User: How does a small helical binder cover a surface where hydrophobic side chains lie among charged loops and exposed backbone? The target is stringent starvation protein B from Arcobacteraceae, and the binder has 74 residues.

Target: MTQNITENIEFQELIQNHCKEQIDFFISKGIDFSVIANISNITFNPDLPNDLKDNLSKFSLFTLAGYTFQSAHIKDESLYFEAGFGKDNFGSLVEIPFNSIFQIIKNDNIVFINISATLENSNKNPKNKSMNAFKNNPKNSKFN

Starting binder: MKEQIKQLLKILKDILEDYKKDEKTHKKQEKIYEKEEKKGNPDKIPNFDPQQYENVKKAIKISKKQIKQLEKLL

Model: It has to bury the nonpolar patches while giving partners to the polar groups it shields from water. Here two helices and their connecting loop share that job. All structures and binding effects discussed come from computation, not measurement. Each design is compared with the template, the best sequence so far, and its mutations carry forward only if it improves on that template.

User: What does His26Asn/Asp49Leu/Gln66Phe do to the starting binder?

Model: It is predicted to be strongly deleterious. Asn26 loses histidine's hydrogen bond to the backbone of target Asn55, and Leu49 loses aspartate's to that of target Gly86. Leu49 and Phe66 add packing on target Phe85 and Ile113, apparently too little to compensate.

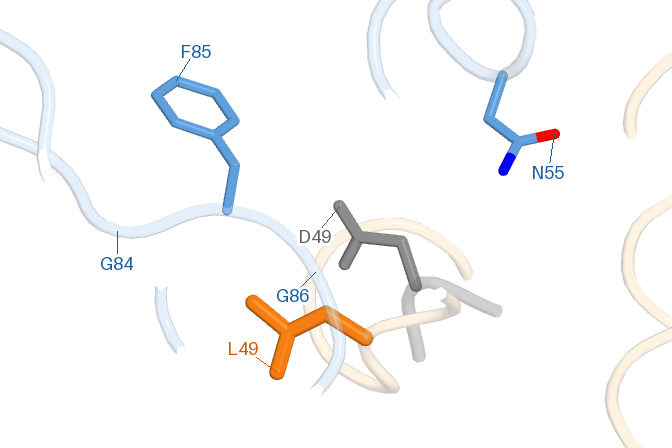
Asp49Leu beside target Phe85 and Gly86, with the old side chain gray, the new one orange and target residues blue. The close-ups each come from a single predicted structure, whose polar contacts are dashed; the text follows the consensus of the predictions, so the two can differ.

User: And Leu12Arg/Asp22Ser/Asp49Tyr?

Model: The prediction is strongly deleterious. The original residues touch target Phe102, Ser57 and Gly86, respectively. The mutant cannot be placed reliably on the target, so its contacts offer no explanation.

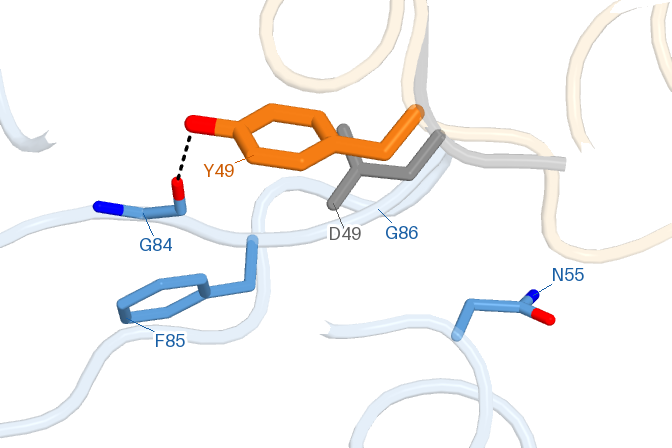
Asp49Tyr with target Asn55, Phe85 and Gly86.

User: What about Gln29Thr/Lys61Asn/Ile62Glu?

Model: This design is predicted to be deleterious. Glu62 gives up isoleucine's packing on target Ile105 and puts a negative charge beside target Asp108, which probably repels it. The salt bridge from binder Lys58 to that aspartate disappears, and Thr29 loses glutamine's hydrogen bond to target Asn55.

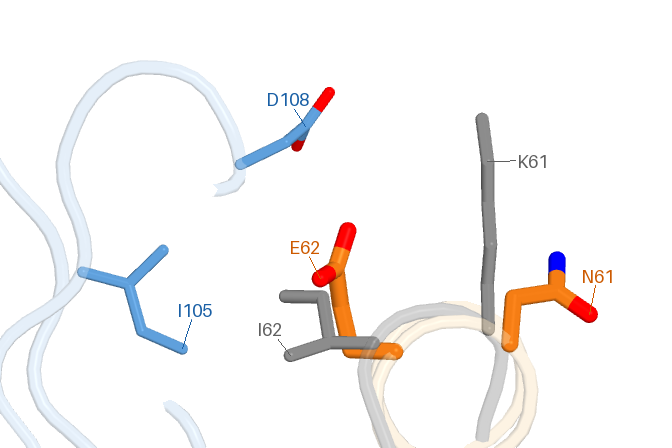
Ile62Glu/Lys61Asn near target Ile105 and Asp108.

User: How does Ile15Val/Tyr19Leu/Phe48Val fare?

Model: It is predicted to be strongly deleterious. The shorter Val15 keeps target Phe59 but no longer reaches Phe102. Leu19 loses most of tyrosine's packing and, lacking a hydroxyl, its hydrogen bond to the target Phe59 backbone. Val48 preserves the backbone bond to target Lys87, so the first helix is the likelier source of trouble.

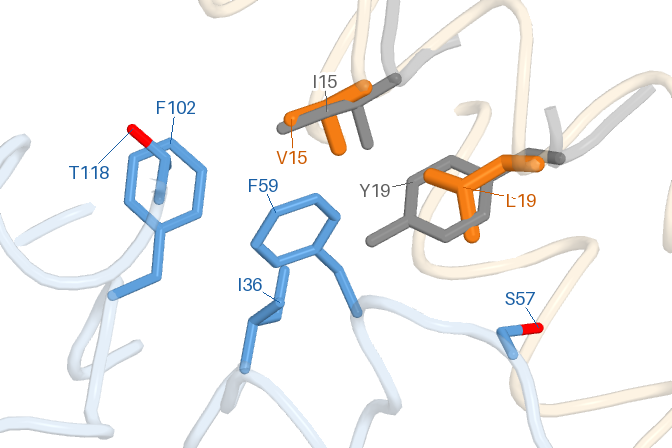
Ile15Val/Tyr19Leu among target Ser57, Phe59 and Phe102.

User: What happens with Ile11Leu/Ile15Val/Lys58Ile?

Model: A deleterious effect is predicted. Leu11 extends that position's packing from target Thr118 to Phe102 and Ile115, but Val15 again loses target Phe102. Ile58 still lies against target Leu61, without lysine's salt bridge to Asp108. The losses seem to outweigh the gain.

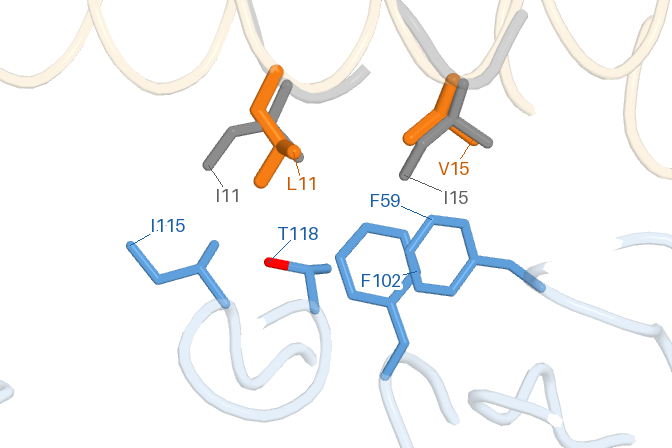
Ile11Leu/Ile15Val with target Phe59, Phe102, Ile115 and Thr118.

User: And Ile15Arg/Asp49Glu/Ile62Leu?

Model: That combination is predicted to be strongly deleterious. Arg15 brings charge to an aromatic patch and loses target Phe102, while Leu62, branched differently from isoleucine, loses target Ile105. Glu49 retains the bond to target Gly86. Poorer hydrophobic fit on both helices is a plausible cause.

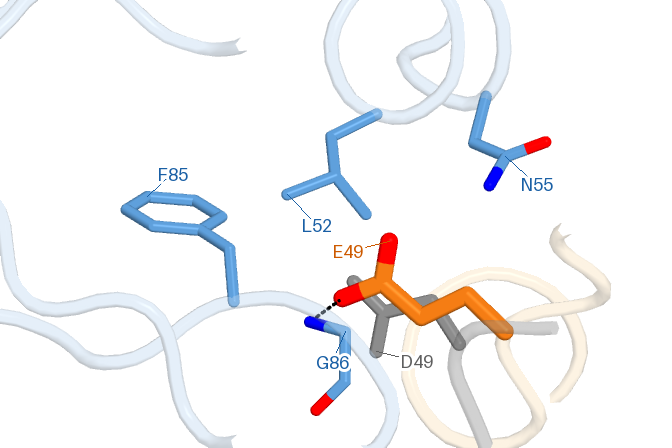
Asp49Glu near target Leu52, Phe85 and Gly86.

User: What is the effect of Tyr19Asn/Asp49Ser/Ile60Val?

Model: It is predicted to be neutral, so the template stays. Asn19 and Ser49 give up packing but keep the hydrogen bonds to the backbones of target Phe59 and Gly86, and Asn19 adds one to target Ser57. Binder position 60 makes no lasting contact either way. Other contacts shift too, but small polar residues seem able to stand in here.

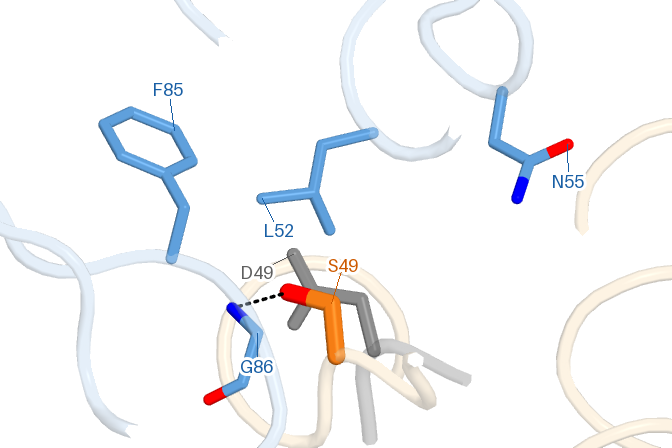
Asp49Ser beside target Phe85 and Gly86.

User: How about Ile45Trp/Phe48His/Ala59Trp?

Model: The predicted effect is strongly deleterious. Trp59 reaches target Ile36, Leu61 and Gln103, where alanine only grazes Leu61. However, binder Lys58 loses its packing on target Leu61 and binder Lys65 its bond to target Asn109, suggesting that the large ring displaces the helix. Trp45 also loses isoleucine's contact with target Lys87, though His48 keeps its backbone bond there.

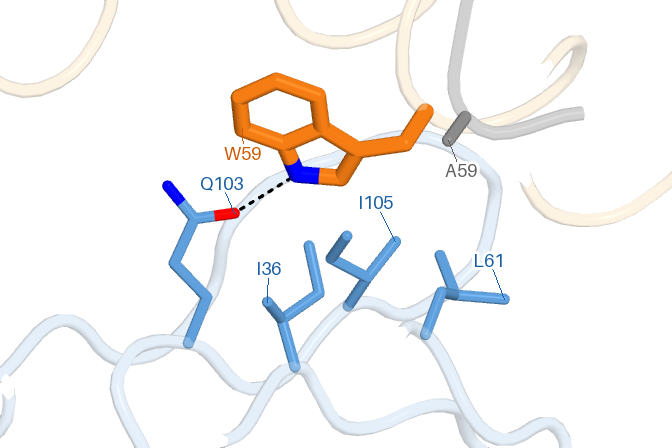
Ala59Trp among target Ile36, Leu61 and Gln103.

User: What does Ile11Ser/Pro46Asn/Asn47Glu do?

Model: It is predicted to be deleterious. Binder Asn47 hydrogen-bonds to target Asp51, whereas Glu47 confronts it with a like charge. Ser11 loses the packing on target Thr118, and binder His26 lets go of target Asn55. Asn46, like proline, makes only glancing contact.

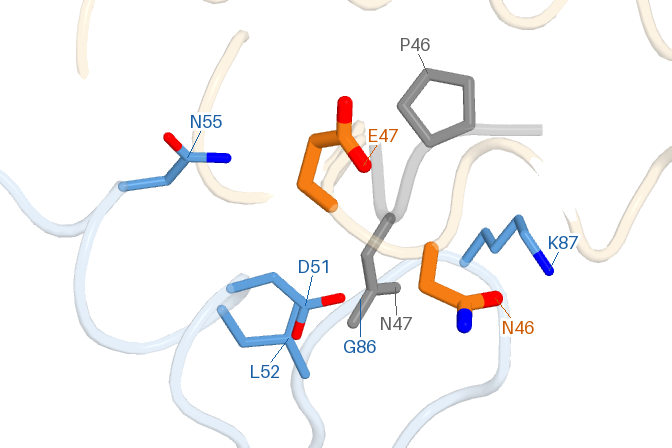
Asn47Glu/Pro46Asn near target Asp51, Leu52 and Lys87.

User: And Asp49Glu/Pro50Gly/Lys65Thr?

Model: This one is predicted to be strongly deleterious. In the template, Asp49 and Lys65 hydrogen-bond to target Gly86 and Asn109. Glycine might loosen the start of the second helix, but no dependable complex emerges to support that guess.

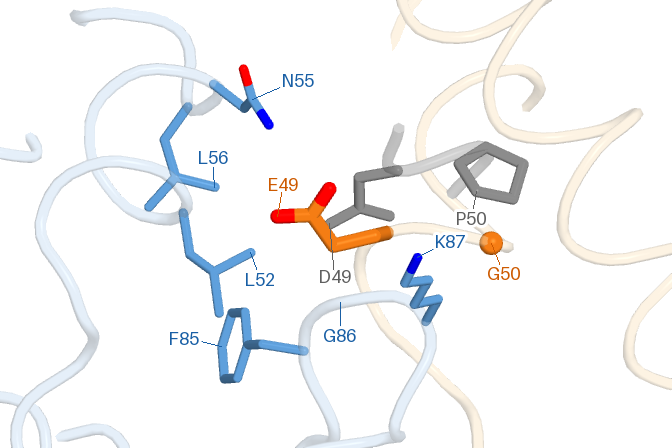
Asp49Glu/Pro50Gly with target Phe85, Gly86 and Lys87.

User: What about Pro42Arg/Gln52Met/Lys61Arg?

Model: It is predicted to be beneficial and becomes the template. Binder Gln52 rests only against target Leu56, while the flexible, nonpolar methionine also reaches target Leu52, Asn55 and Phe85. Arg61 forms a salt bridge with target Asp108, which lysine merely brushes. Arg42 hardly meets the target, although its loop gains hydrogen bonds to target Lys87. Packing and charge pairing may both help, but their shares cannot be separated.

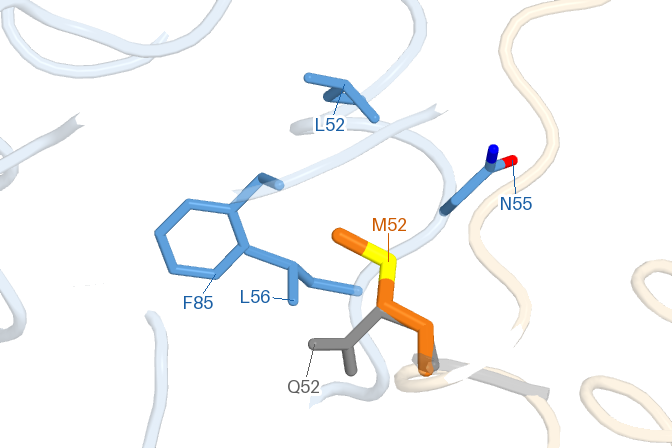
Gln52Met among target Leu52, Asn55, Leu56 and Phe85.

User: On that template, how does Ile45Ala/Lys58Leu/Ile62Val fare?

Model: The prediction is beneficial, and all three mutations carry forward. Their own contacts are unchanged: Ala45 bonds through its backbone to target Lys87, Leu58 covers target Leu61, and Val62 meets target Ile105, Asp108 and Ile110. Elsewhere, binder Tyr33 and Arg42 now engage target Lys87, so the gain may be indirect, through a better-seated loop.

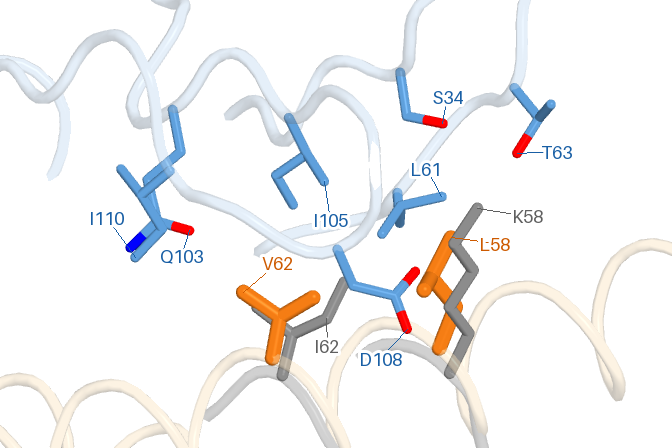
Ile62Val/Lys58Leu facing target Leu61, Ile105, Asp108 and Ile110.

User: What happens with Pro46Trp/Met52Val/Asn55Phe?

Model: It is predicted to be strongly deleterious. Of methionine's partners, Val52 keeps only target Leu56. Binder Phe55 lies along target Leu61, Phe62 and Thr63 but cannot make asparagine's hydrogen bonds to that strand. Trp46 adds little, and binder Arg42 and Ala45 lose their bonds to target Lys87.

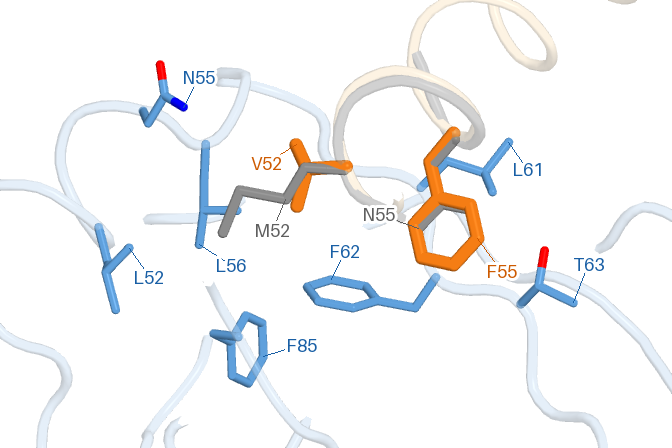
Asn55Phe/Met52Val with target Leu56, Leu61, Thr63 and Phe85.

User: And Tyr19Phe/Leu58Arg/Val62Ile?

Model: That design is predicted to be deleterious. Phe19 packs like tyrosine but lacks the hydroxyl that bonds to the target Phe59 backbone. Arg58 trades packing on target Leu61 for polar bonds to Ser34, Thr63 and Asp108. Ile62 keeps valine's partners, making the other two mutations likelier causes.

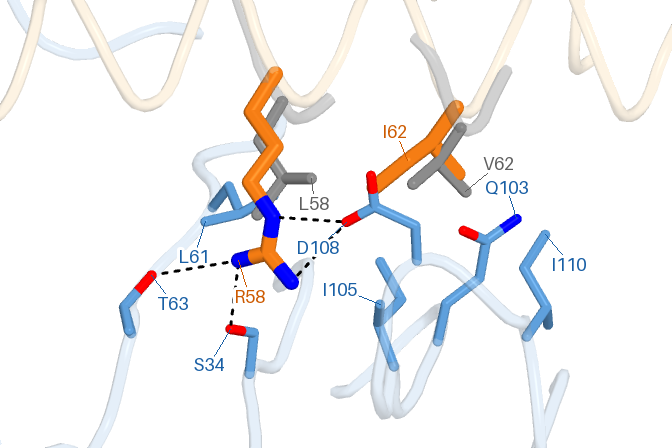
Val62Ile/Leu58Arg near target Ser34, Leu61, Thr63 and Asp108.

User: What is the effect of His26Ser/Asp49Asn/Lys65Leu?

Model: A strongly deleterious one is predicted. Ser26 loses the hydrogen bond and packing with target Asn55, and Leu65 loses the bond to target Asn109. Asn49 keeps aspartate's contacts, though the missing charge could still matter. Binder Met52 also slips off target Phe85.

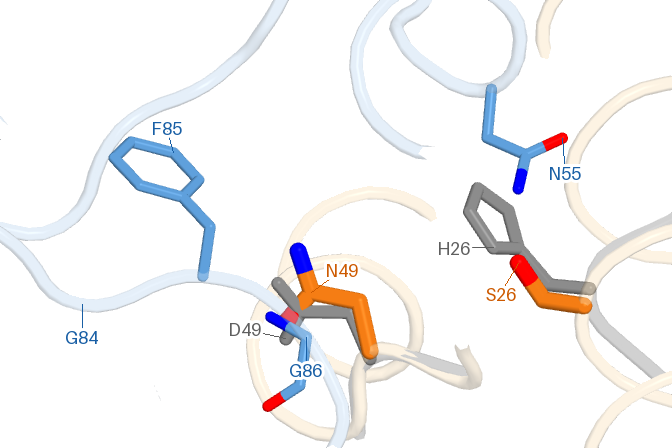
Asp49Asn/His26Ser beside target Asn55, Phe85 and Gly86.

User: How about Phe48Thr/Asp49Leu/Leu58Thr?

Model: It is predicted to be strongly deleterious. Leu49 adds packing on target Leu52 but cannot bond to target Gly86, perhaps leaving covered backbone without a partner. Thr58 scarcely reaches target Leu61, and binder Ala59 loses its packing there too. Thr48 keeps the backbone bond to target Lys87.

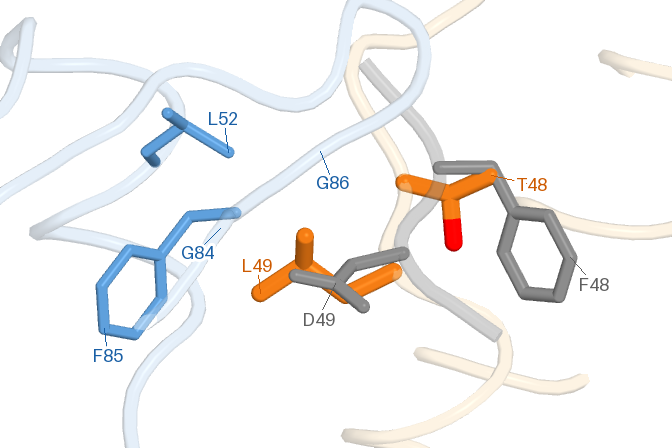
Asp49Leu/Phe48Thr with target Leu52, Phe85 and Gly86.

User: What does Leu8Met/Asp43Gln/Ala59Leu do?

Model: The prediction is deleterious. Met8 loses most of leucine's contact with target Ile115, and binder position 43 stays peripheral. Leu59 gains target Ile36, but binder Asn55 loses its bond to target Thr63 and binder Val62 leaves target Ile105. As with tryptophan, added bulk seems to unseat the neighbors.

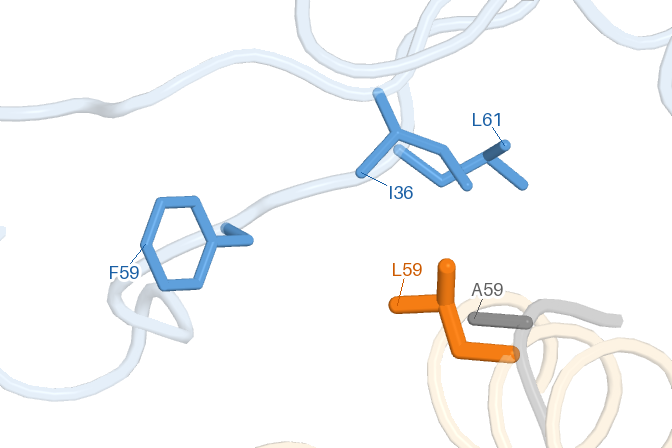
Ala59Leu among target Ile36, Phe59 and Leu61.

User: And Pro46Lys/Val56Ser/Leu58Glu?

Model: It is predicted to be strongly deleterious. Glu58 still touches target Leu61 but sits near the like-charged target Asp108. Binder positions 46 and 56 make little contact before or after, yet the bonds from binder Arg42 and Ala45 to target Lys87 vanish. Repulsion and a disturbed loop may both contribute.

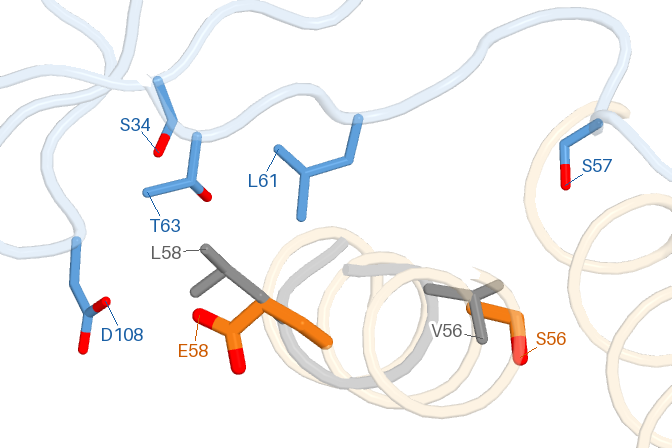
Leu58Glu/Val56Ser near target Ser57, Leu61 and Asp108.

User: Which design is best overall?

Model: The best predicted binder carries Pro42Arg/Ile45Ala/Gln52Met/Lys58Leu/Lys61Arg/Ile62Val, and its interface is modelled with confidence.

Sequence: MKEQIKQLLKILKDILEDYKKDEKTHKKQEKIYEKEEKKGNRDKAPNFDPQMYENVKLAIRVSKKQIKQLEKLL

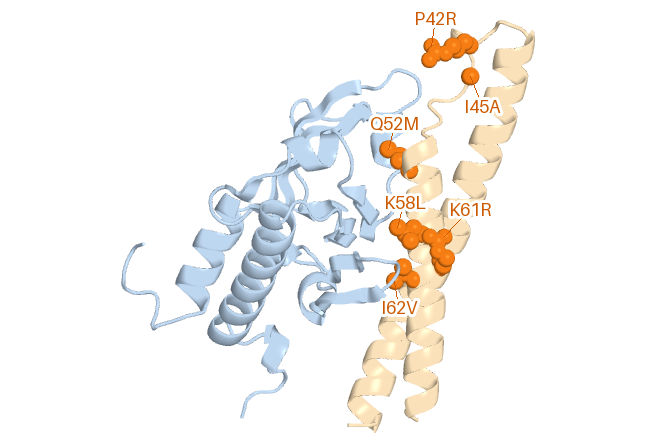
The whole complex, with the target pale blue, the binder pale orange and side chains that differ from the start as orange spheres.

User: So what does this target want from a binder?

Model: Because the mutations come in groups, each preference is an inference. On the binder's first helix, the predictions favor hydrophobic Leu8, Leu12 and Ile15 over the patch formed by target Ile115, Phe102 and Phe59. Farther along they favor hydrogen bonding: tyrosine, or perhaps asparagine, at 19 for the target Phe59 backbone, Asp22 for target Ser57, and His26 and Gln29 for target Asn55.

In the binder's loop, they favor backbone bonds to target Lys87, an uncharged Asn47 beside target Asp51, and aspartate or possibly serine at 49 for target Gly86. That last bond is no guarantee, since designs with glutamate or asparagine can keep it and still fare poorly.

On the second helix, they favor Met52 against target Leu56 and Phe85, binder Asn55 bonding to the target strand, Leu58 and a small Ala59 over target Leu61, and Val62 against target Ile105. Binder Arg61 and Lys65 supply partners for target Asp108 and Asn109.

They disfavor acidic residues near target Asp51 or Asp108, bulk at binder position 59, and nonpolar replacements that sacrifice hydrogen bonds to the target's backbone.